# Designing a minibinder against a Sphaerochaeta ArsR/SmtB transcription factor

The target is an ArsR/SmtB family transcription factor from Sphaerochaeta, possibly just one domain of it.

Target sequence: MNIDFETGSQLLKAISDPTRICIVHILSCGELCVCEIQRYFNVSQPTLSHHLTILKNVGIITATRKGKWMYYGINREKVKLLTGFLDTVFLPGDECLCKMLDQEGASC

The site includes a helix running from target Gln45 to Asn57, a neighboring helix bearing Val34 and Gln38, and a strand-and-loop region with Arg65, Lys68 and Trp69. A 79-residue minibinder faces it with helices 1 and 3.

Starting binder: HLTPQEQLELDAEEELDAIQEQVEQIILNFFDEGDRSAEEFNKLKSLNNQTKAIQAELPDEGIAYMISYADGLMAEMQQ

Co-folded model of the target and the binder:
């Protein structure tokens, strides 16, 4: 199997939340400290920290300490993996799972 | 090459990173698994006391932000 459904699924789960996908969008414009991110969202500090931790753990965003502040940015390499995964899922060509499984059985 | 003040700040930054990682796990346990046990609450309180000790020696708005969100999380865990 050339398609990594497990990794792709985890990336999709991380951004399936409206707040988290908006965070990713904002950070695609540039690195921000947690205080700047907070200004975009009407959620508690613990709730924002939960969202950021989910995104950081899957690797879609990076976290860097600059002085005593945490700064968050987008992980371009992981974004490329996500967009490539979606291309493969929706536009598979010769790597279509159904073509590979016909020789061994009809199972996903 | 580091002055005593520069070494203090570097040590503080490393300690804050370690605290941050532990708080992040507590956040996940609370929001994703509903873990509001006394064990997790007391761990968070202890970590926040460590952060407050650093703030007392090195007052900083970034450290104050860490204290504020830990206080908020403790309040949510009690509800």
């Amino acid at each position: 199997m050339n398609i990594d459904f497990e990794t792709g699924s985890q990336l999709l789960k991380a951004i399936s939340d409206p707040t988290r996908i908006c965070i990713v969008h904002i950070l695609s414009c540039g690195e921000l400290c947690v205080c700047e991110i907070q200004r975009y969202f009407n959620v508690s500090q613990p709730t924002l920290s939960h969202h950021l931790t989910i995104l950081k753990n899957v690797g879609i965003i990076t976290a860097t300490r600059k002085g005593k502040w945490m700064y968050y940015g987008i992980n371009r390499e992981k974004v490329k993996l996500l967009t490539g995964f979606l291309d493969t899922v929706f536009l598979p060509g010769d790597e279509c799972l159904c073509k590979m499984l016909d020789q061994e059985g009809a199972s996903c | 090459h580091l002055t005593p003040q520069e070494q203090l700040e570097l040590d503080a930054e490393e300690e804050l990173d370690a605290i941050q990682e532990q708080v992040e796990q507590i956040i996940l346990n609370f929001f994703d698994e509903g873990d509001r046990s006394a064990e997790e609450f007391n761990k968070l309180k202890s970590l926040n006391n460590q952060t407050k000790a650093i703030q007392a020696e090195l007052p900083d708005e970034g450290i104050a932000y860490m204290i504020s969100y830990a206080d908020g999380l403790m309040a949510e865990m009690q509800q």

All structures are computed, and each verdict on binding is a prediction from a modeled interface, not a measurement. Every mutant is made from the current lead, initially the starting binder, and compared with it.

## The charged residues of the site

Problem: What does E24L+G62M do to the starting binder?

Solution: It comes out far behind in the prediction. Binder Glu24 in helix 1 packs against target Thr53 and forms a salt bridge with Lys56, while binder Gly62 in helix 3 grazes target Lys68 and Trp69. Leucine cannot form that bridge and methionine may crowd its neighbors, but the mutant cannot be placed reliably, so both explanations are inferences.

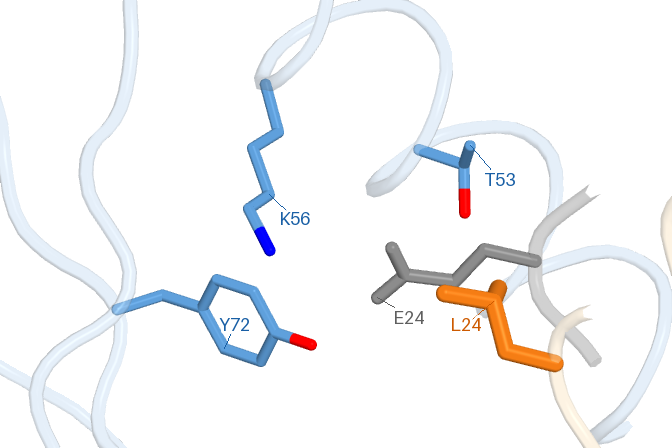
E24L beside target Thr53, Lys56 and Tyr72, with the old side chain gray, the new one orange and target residues blue. Here and below, any dashes link polar atoms that lie close in one sampled model; the discussion ignores those that don't recur across predictions.

Problem: How does E13D+G72A+M77F compare?

Solution: It ranks far better and becomes the current lead. In helix 1, Asp13 keeps the salt bridge to target Lys68 but stops packing against it. In helix 3, Ala72 rests on target Pro46, which glycine hardly reached, and alanine also favors a helix. Position 77 has no consistent target contact before or after, and binder Tyr69 loses a backbone hydrogen bond to target Gln45. The added methyl group may help, but no replacement is isolated.

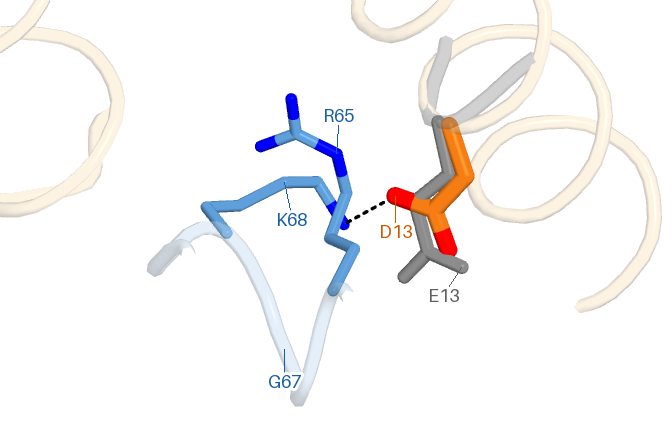
E13D near target Arg65, Gly67 and Lys68.

Problem: What happens when D13E+D32E lengthens two acidic side chains?

Solution: Predicted binding is reduced. Glu13 adds packing on target Gly67 and Lys68, and Glu32 in helix 1 keeps the hydrogen bond to target His50. Binder Leu16 loses contact with target Lys68, but overall the contacts do not explain the decline.

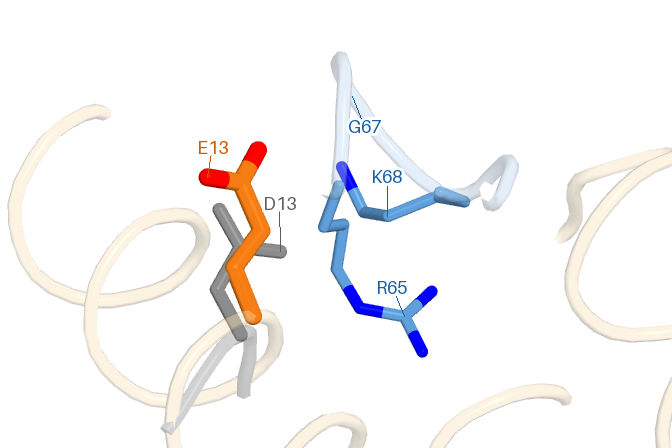
D13E near target Arg65, Gly67 and Lys68.

Problem: How does L16R+E76H fare?

Solution: The mutant ranks far worse. In the lead, Leu16 in helix 1 lies against target Lys68, and Glu76 in helix 3 hydrogen-bonds to target Ser44. No dependable complex emerges for the mutant. Arginine may repel the lysine, and histidine may not reproduce glutamate's bond.

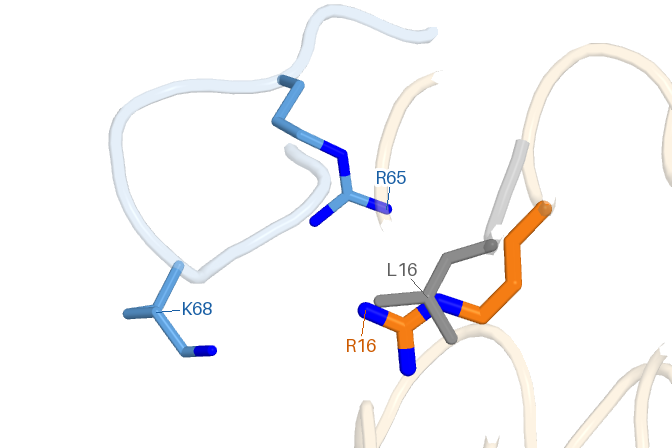
L16R beside target Arg65 and Lys68.

Problem: What about D13E+D32K+I63M?

Solution: Predicted binding is greatly reduced. The mutant's position on the target is uncertain, so only the old contacts are available: binder Asp13 and Ile63 meet target Lys68, and binder Asp32 bonds to target His50. Reversing the charge beside that histidine is one possible cause.

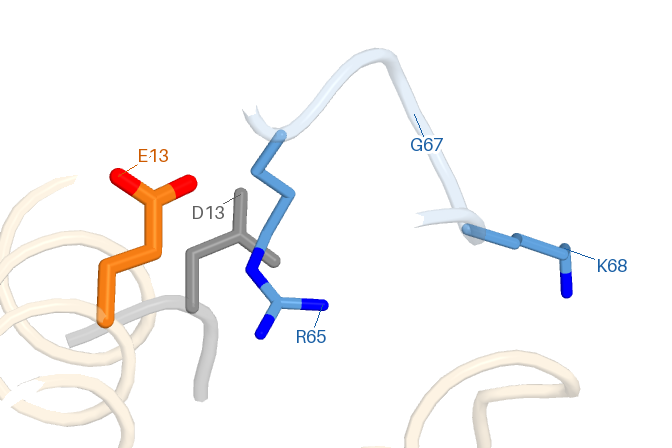
D13E with target Arg65, Gly67 and Lys68.

## Helix 3 and the target's Gln45 and Pro46

Problem: Where does D13E+Y69M land?

Solution: It comes out ahead in the prediction and is the new lead, retaining Ala72 and Phe77. Binder Tyr69 packed only on target Gln45, whereas flexible Met69 also reaches Pro46 and Ser49. Glu13 again packs on target Gly67 and Lys68. Since D13E also appears in mutants that rank worse, methionine is the likelier contributor, though it is not tested alone.

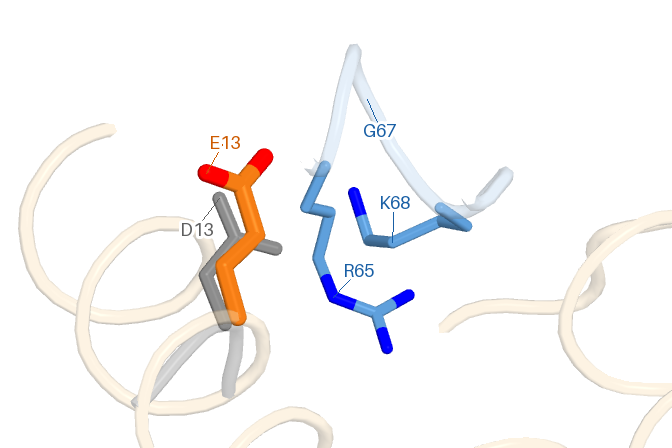
D13E facing target Arg65, Gly67 and Lys68.

Problem: What is the effect of E13D+Q20R+M69Q?

Solution: Predicted binding is about unchanged, and the lead stays. Binder Gln69 touches only target Gln45, while Asp13 forms salt bridges with both target Arg65 and Lys68. In helix 1, Gln20 made little contact; Arg20 bonds to the backbone of target Lys68 and packs on Met70, but brings positive charge close to Arg65. Gains and losses may cancel.

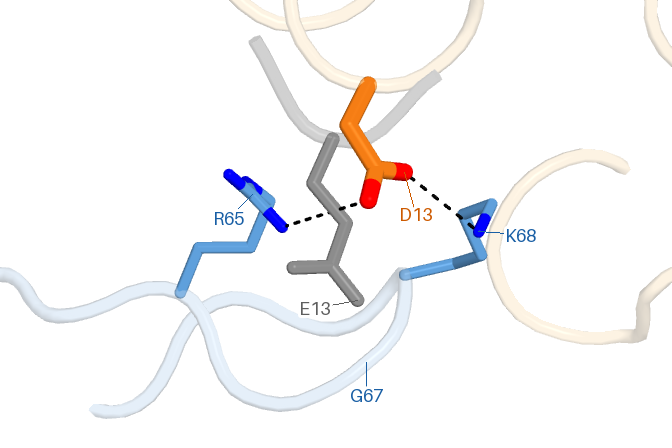
E13D facing target Arg65, Gly67 and Lys68.

Problem: How does the binder respond to L28F+Y65A?

Solution: It falls far behind in the prediction. Leu28 in helix 1 packed on target Thr53, but the bulkier Phe28 finds no lasting contact. Tyr65 in helix 3 covered target Val34, Gln45 and Trp69 and hydrogen-bonded to Gln38, whereas Ala65 only brushes Gln45 and Trp69. Either loss could matter.

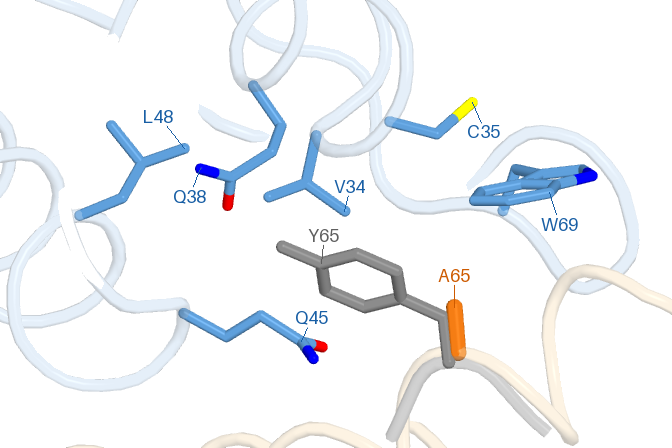
Y65A among target Val34, Cys35, Gln38, Gln45, Leu48 and Trp69.

Problem: What follows from making helix 3 more polar with M69H+A72S?

Solution: The mutant ranks about level with the lead, which is kept. Binder His69 covers target Gln45, Pro46 and Ser49 as methionine did, and Ser72 still sits on Pro46. Fit may count for more here than strictly nonpolar chemistry.

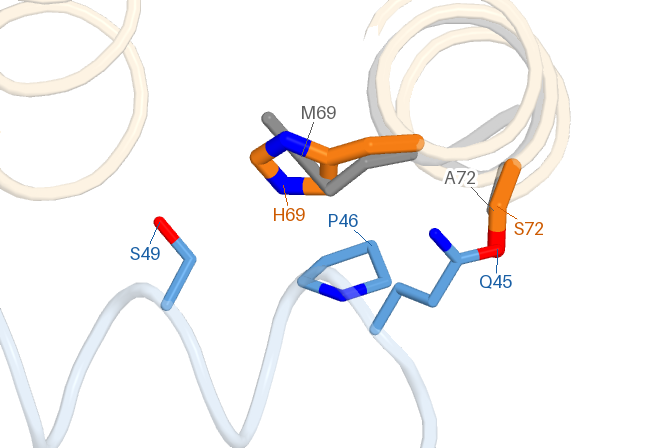
M69H+A72S beside target Gln45, Pro46 and Ser49.

## Where both binder helices meet the target

Problem: How does L28K+S68V rank?

Solution: It ranks far worse. Binder Lys28 leaves target Thr53 and only skims Asn57. In helix 3, Val68 lacks the hydroxyl with which serine bonded to target Gln45. Binder Glu24 and Met69 also lose packing, suggesting that the disturbance spreads.

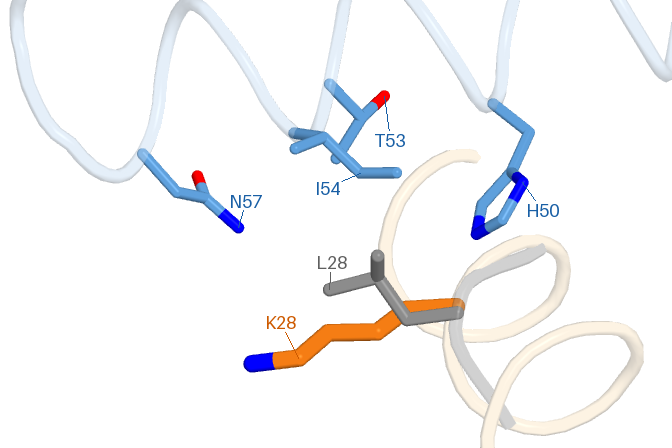
L28K near target His50, Thr53, Ile54 and Asn57.

Problem: What does G62A+A72D+L73T do along helix 3?

Solution: Predicted binding is sharply reduced. Ala62 packs on target Lys68 and Trp69, closer than glycine did, but binder Glu13 loses its salt bridge to that lysine. Asp72 and Thr73 still touch target Pro46, now setting charged and polar groups against a nonpolar ring. That mismatch or the lost bridge could be responsible.

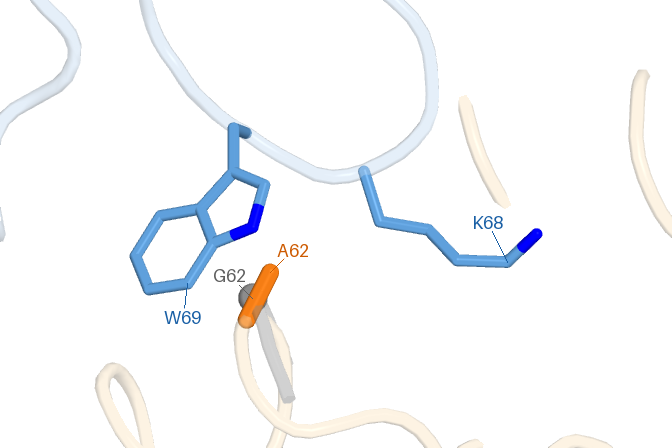
G62A beside target Lys68 and Trp69.

Problem: And F31I+E61L?

Solution: The prediction is essentially unchanged, leaving the lead in place. In helix 1, the smaller Ile31 keeps target His50 but lets go of Pro46. Position 61 in helix 3 trades a faint contact with target Trp69 for one with Lys68. Binder Glu13 and Asp17 lose their salt bridges, perhaps offset by new backbone hydrogen bonds from binder Gly62 and Met69.

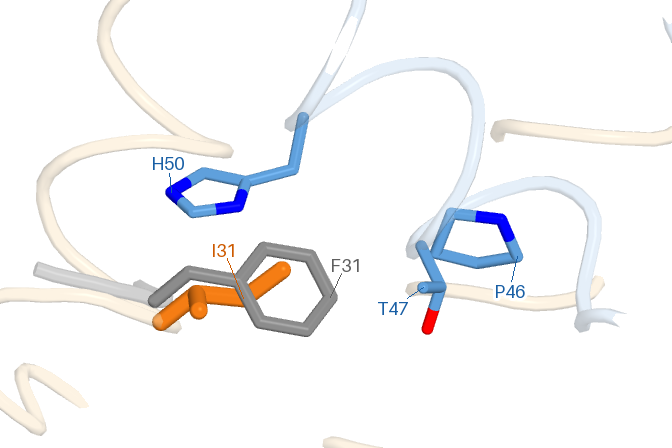
F31I near target Pro46, Thr47 and His50.

## Helix 1 along the target's His50 and Thr53

Problem: How does L28Q+D32E compare with the lead?

Solution: It comes out behind in the prediction. Binder Gln28 keeps target Thr53 and adds a hydrogen bond to His50, to which binder Glu32 also stays bonded. However, binder Glu24 loses target Thr53, and binder Ile27 and Met69 lose target Ser49. The extra bond apparently does not repay the looser packing.

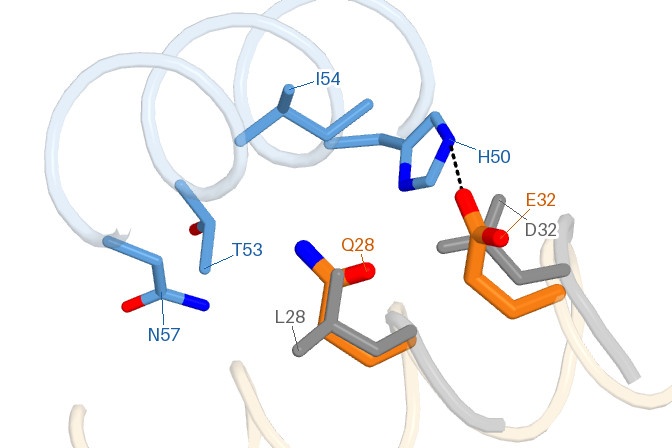
L28Q+D32E beside target His50, Thr53, Ile54 and Asn57.

Problem: What comes of I27V+L28D+S68D?

Solution: This mutant ranks worse. Binder Val27 keeps isoleucine's contacts with target Ser49 and His50, and Asp28 still meets target Thr53, though with a charge where leucine was nonpolar. Asp68 loses serine's hydrogen bond to target Gln45, a loss shared with the valine mutant and a plausible part of the cost.

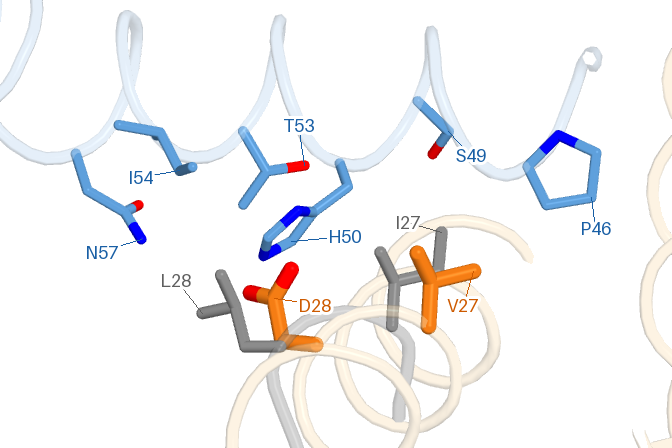
I27V+L28D along target Pro46, Ser49, His50, Thr53, Ile54 and Asn57.

Problem: What happens on shortening two side chains with Q20A+E24T?

Solution: Predicted binding is reduced. Ala20 gives up only marginal contacts. Thr24 still packs on target Thr53 but, being neutral, cannot form the salt bridge to Lys56. Together with the earlier leucine mutant, this suggests that the acid matters, although neither isolates it.

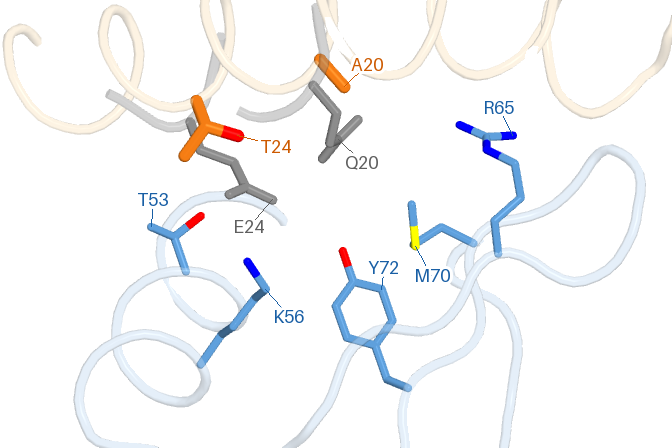
Q20A+E24T near target Thr53, Lys56, Arg65, Met70 and Tyr72.

Problem: How does L28P+I63Y+E76D fare?

Solution: It ends up far behind in the prediction. Proline tends to disrupt helices; binder Pro28 leaves target Thr53, and nearby binder Asp32 loses its bond to target His50. The shorter Asp76 no longer reaches target Ser44. At position 63, tyrosine trades isoleucine's packing on target Lys68 for packing and a hydrogen bond with Arg65, apparently too little compensation.

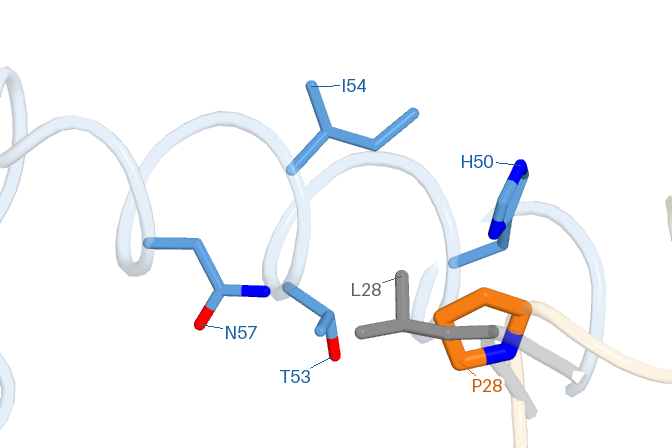
L28P near target His50, Thr53, Ile54 and Asn57.

## Binder position 65 and its neighbors

Problem: What is the result of E13D+D17E+Y65N?

Solution: It ranks about the same, and the lead is retained. Binder Asp13 and Glu17 preserve the salt bridges to target Lys68 and Arg65, respectively. Of tyrosine's partners, Asn65 keeps only target Trp69, while binder Leu16, Phe31 and Glu61 gain packing. The tyrosine therefore seems replaceable in this setting, so the earlier L28F+Y65A decline cannot simply be assigned to its removal.

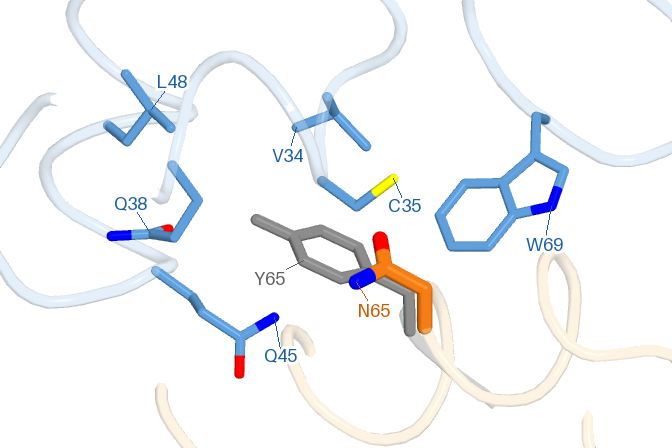
Y65N among target Val34, Cys35, Gln38, Gln45, Leu48 and Trp69.

Problem: What does L16N+L28K+Y65R bring?

Solution: Predicted binding is greatly reduced. No trustworthy arrangement is found, so the new contacts are unknown. Binder Leu16 was only lightly engaged, but Leu28 and Tyr65 both packed on the target. Two added positive charges may be unwelcome at a site that already has several.

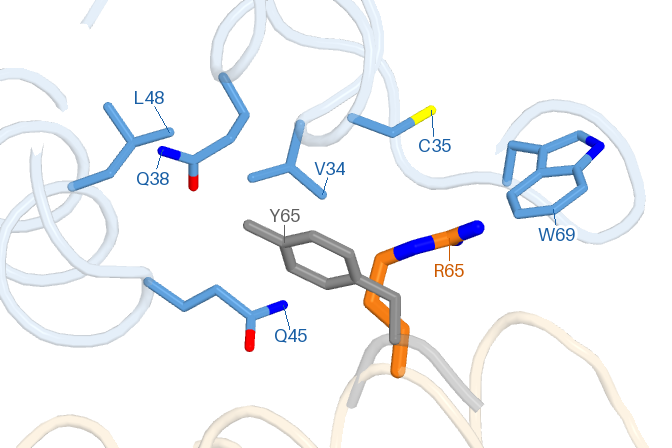
Y65R with target Val34, Cys35, Gln38, Gln45, Leu48 and Trp69.

## The interface as a whole

The best design is the lead produced by D13E+Y69M. Position 13 is back to glutamate, so it differs from the start by Y69M+G72A+M77F. It ranks far better than the starting binder, with a confidently predicted interface.

Final binder: HLTPQEQLELDAEEELDAIQEQVEQIILNFFDEGDRSAEEFNKLKSLNNQTKAIQAELPDEGIAYMISMADALMAEFQQ

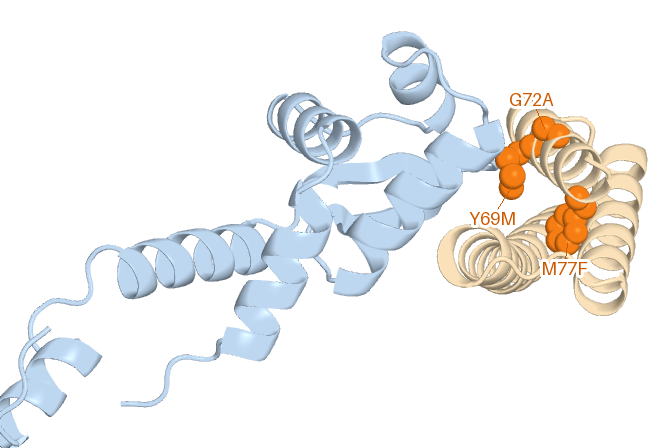
The whole final complex, with the target pale blue, the binder pale orange and side chains that differ from the start as orange spheres.

What does this target want? Because replacements come in groups, the preferences are inferred. On helix 1, the predictions favor acids: glutamate or aspartate at 13 and 17 for target Lys68 and Arg65, Glu24 for target Lys56, and Asp32 for target His50. Among these sit nonpolar Ile27, Leu28 and Phe31, with isoleucine tolerated at 31. Every mutant that replaces Leu28 or Asp32 ranks worse.

On helix 3, the predictions favor covering target Pro46 with Met69, a small uncharged residue at 72, and Leu73. Histidine or glutamine at 69 and serine at 72 appear in mutants that hold level. Ser68 and Glu76 supply hydrogen bonds to target Gln45 and Ser44, and Ile63 packs on target Lys68. Tyr65 makes broad contacts, though asparagine is tolerated there. Phe77 is carried along without a steady contact.

The predictions argue against positive charge at binder positions 16, 28, 32 and 65, proline within helix 1, an acid at 72, and giving up the polar contacts of Glu24, Ser68 or Glu76.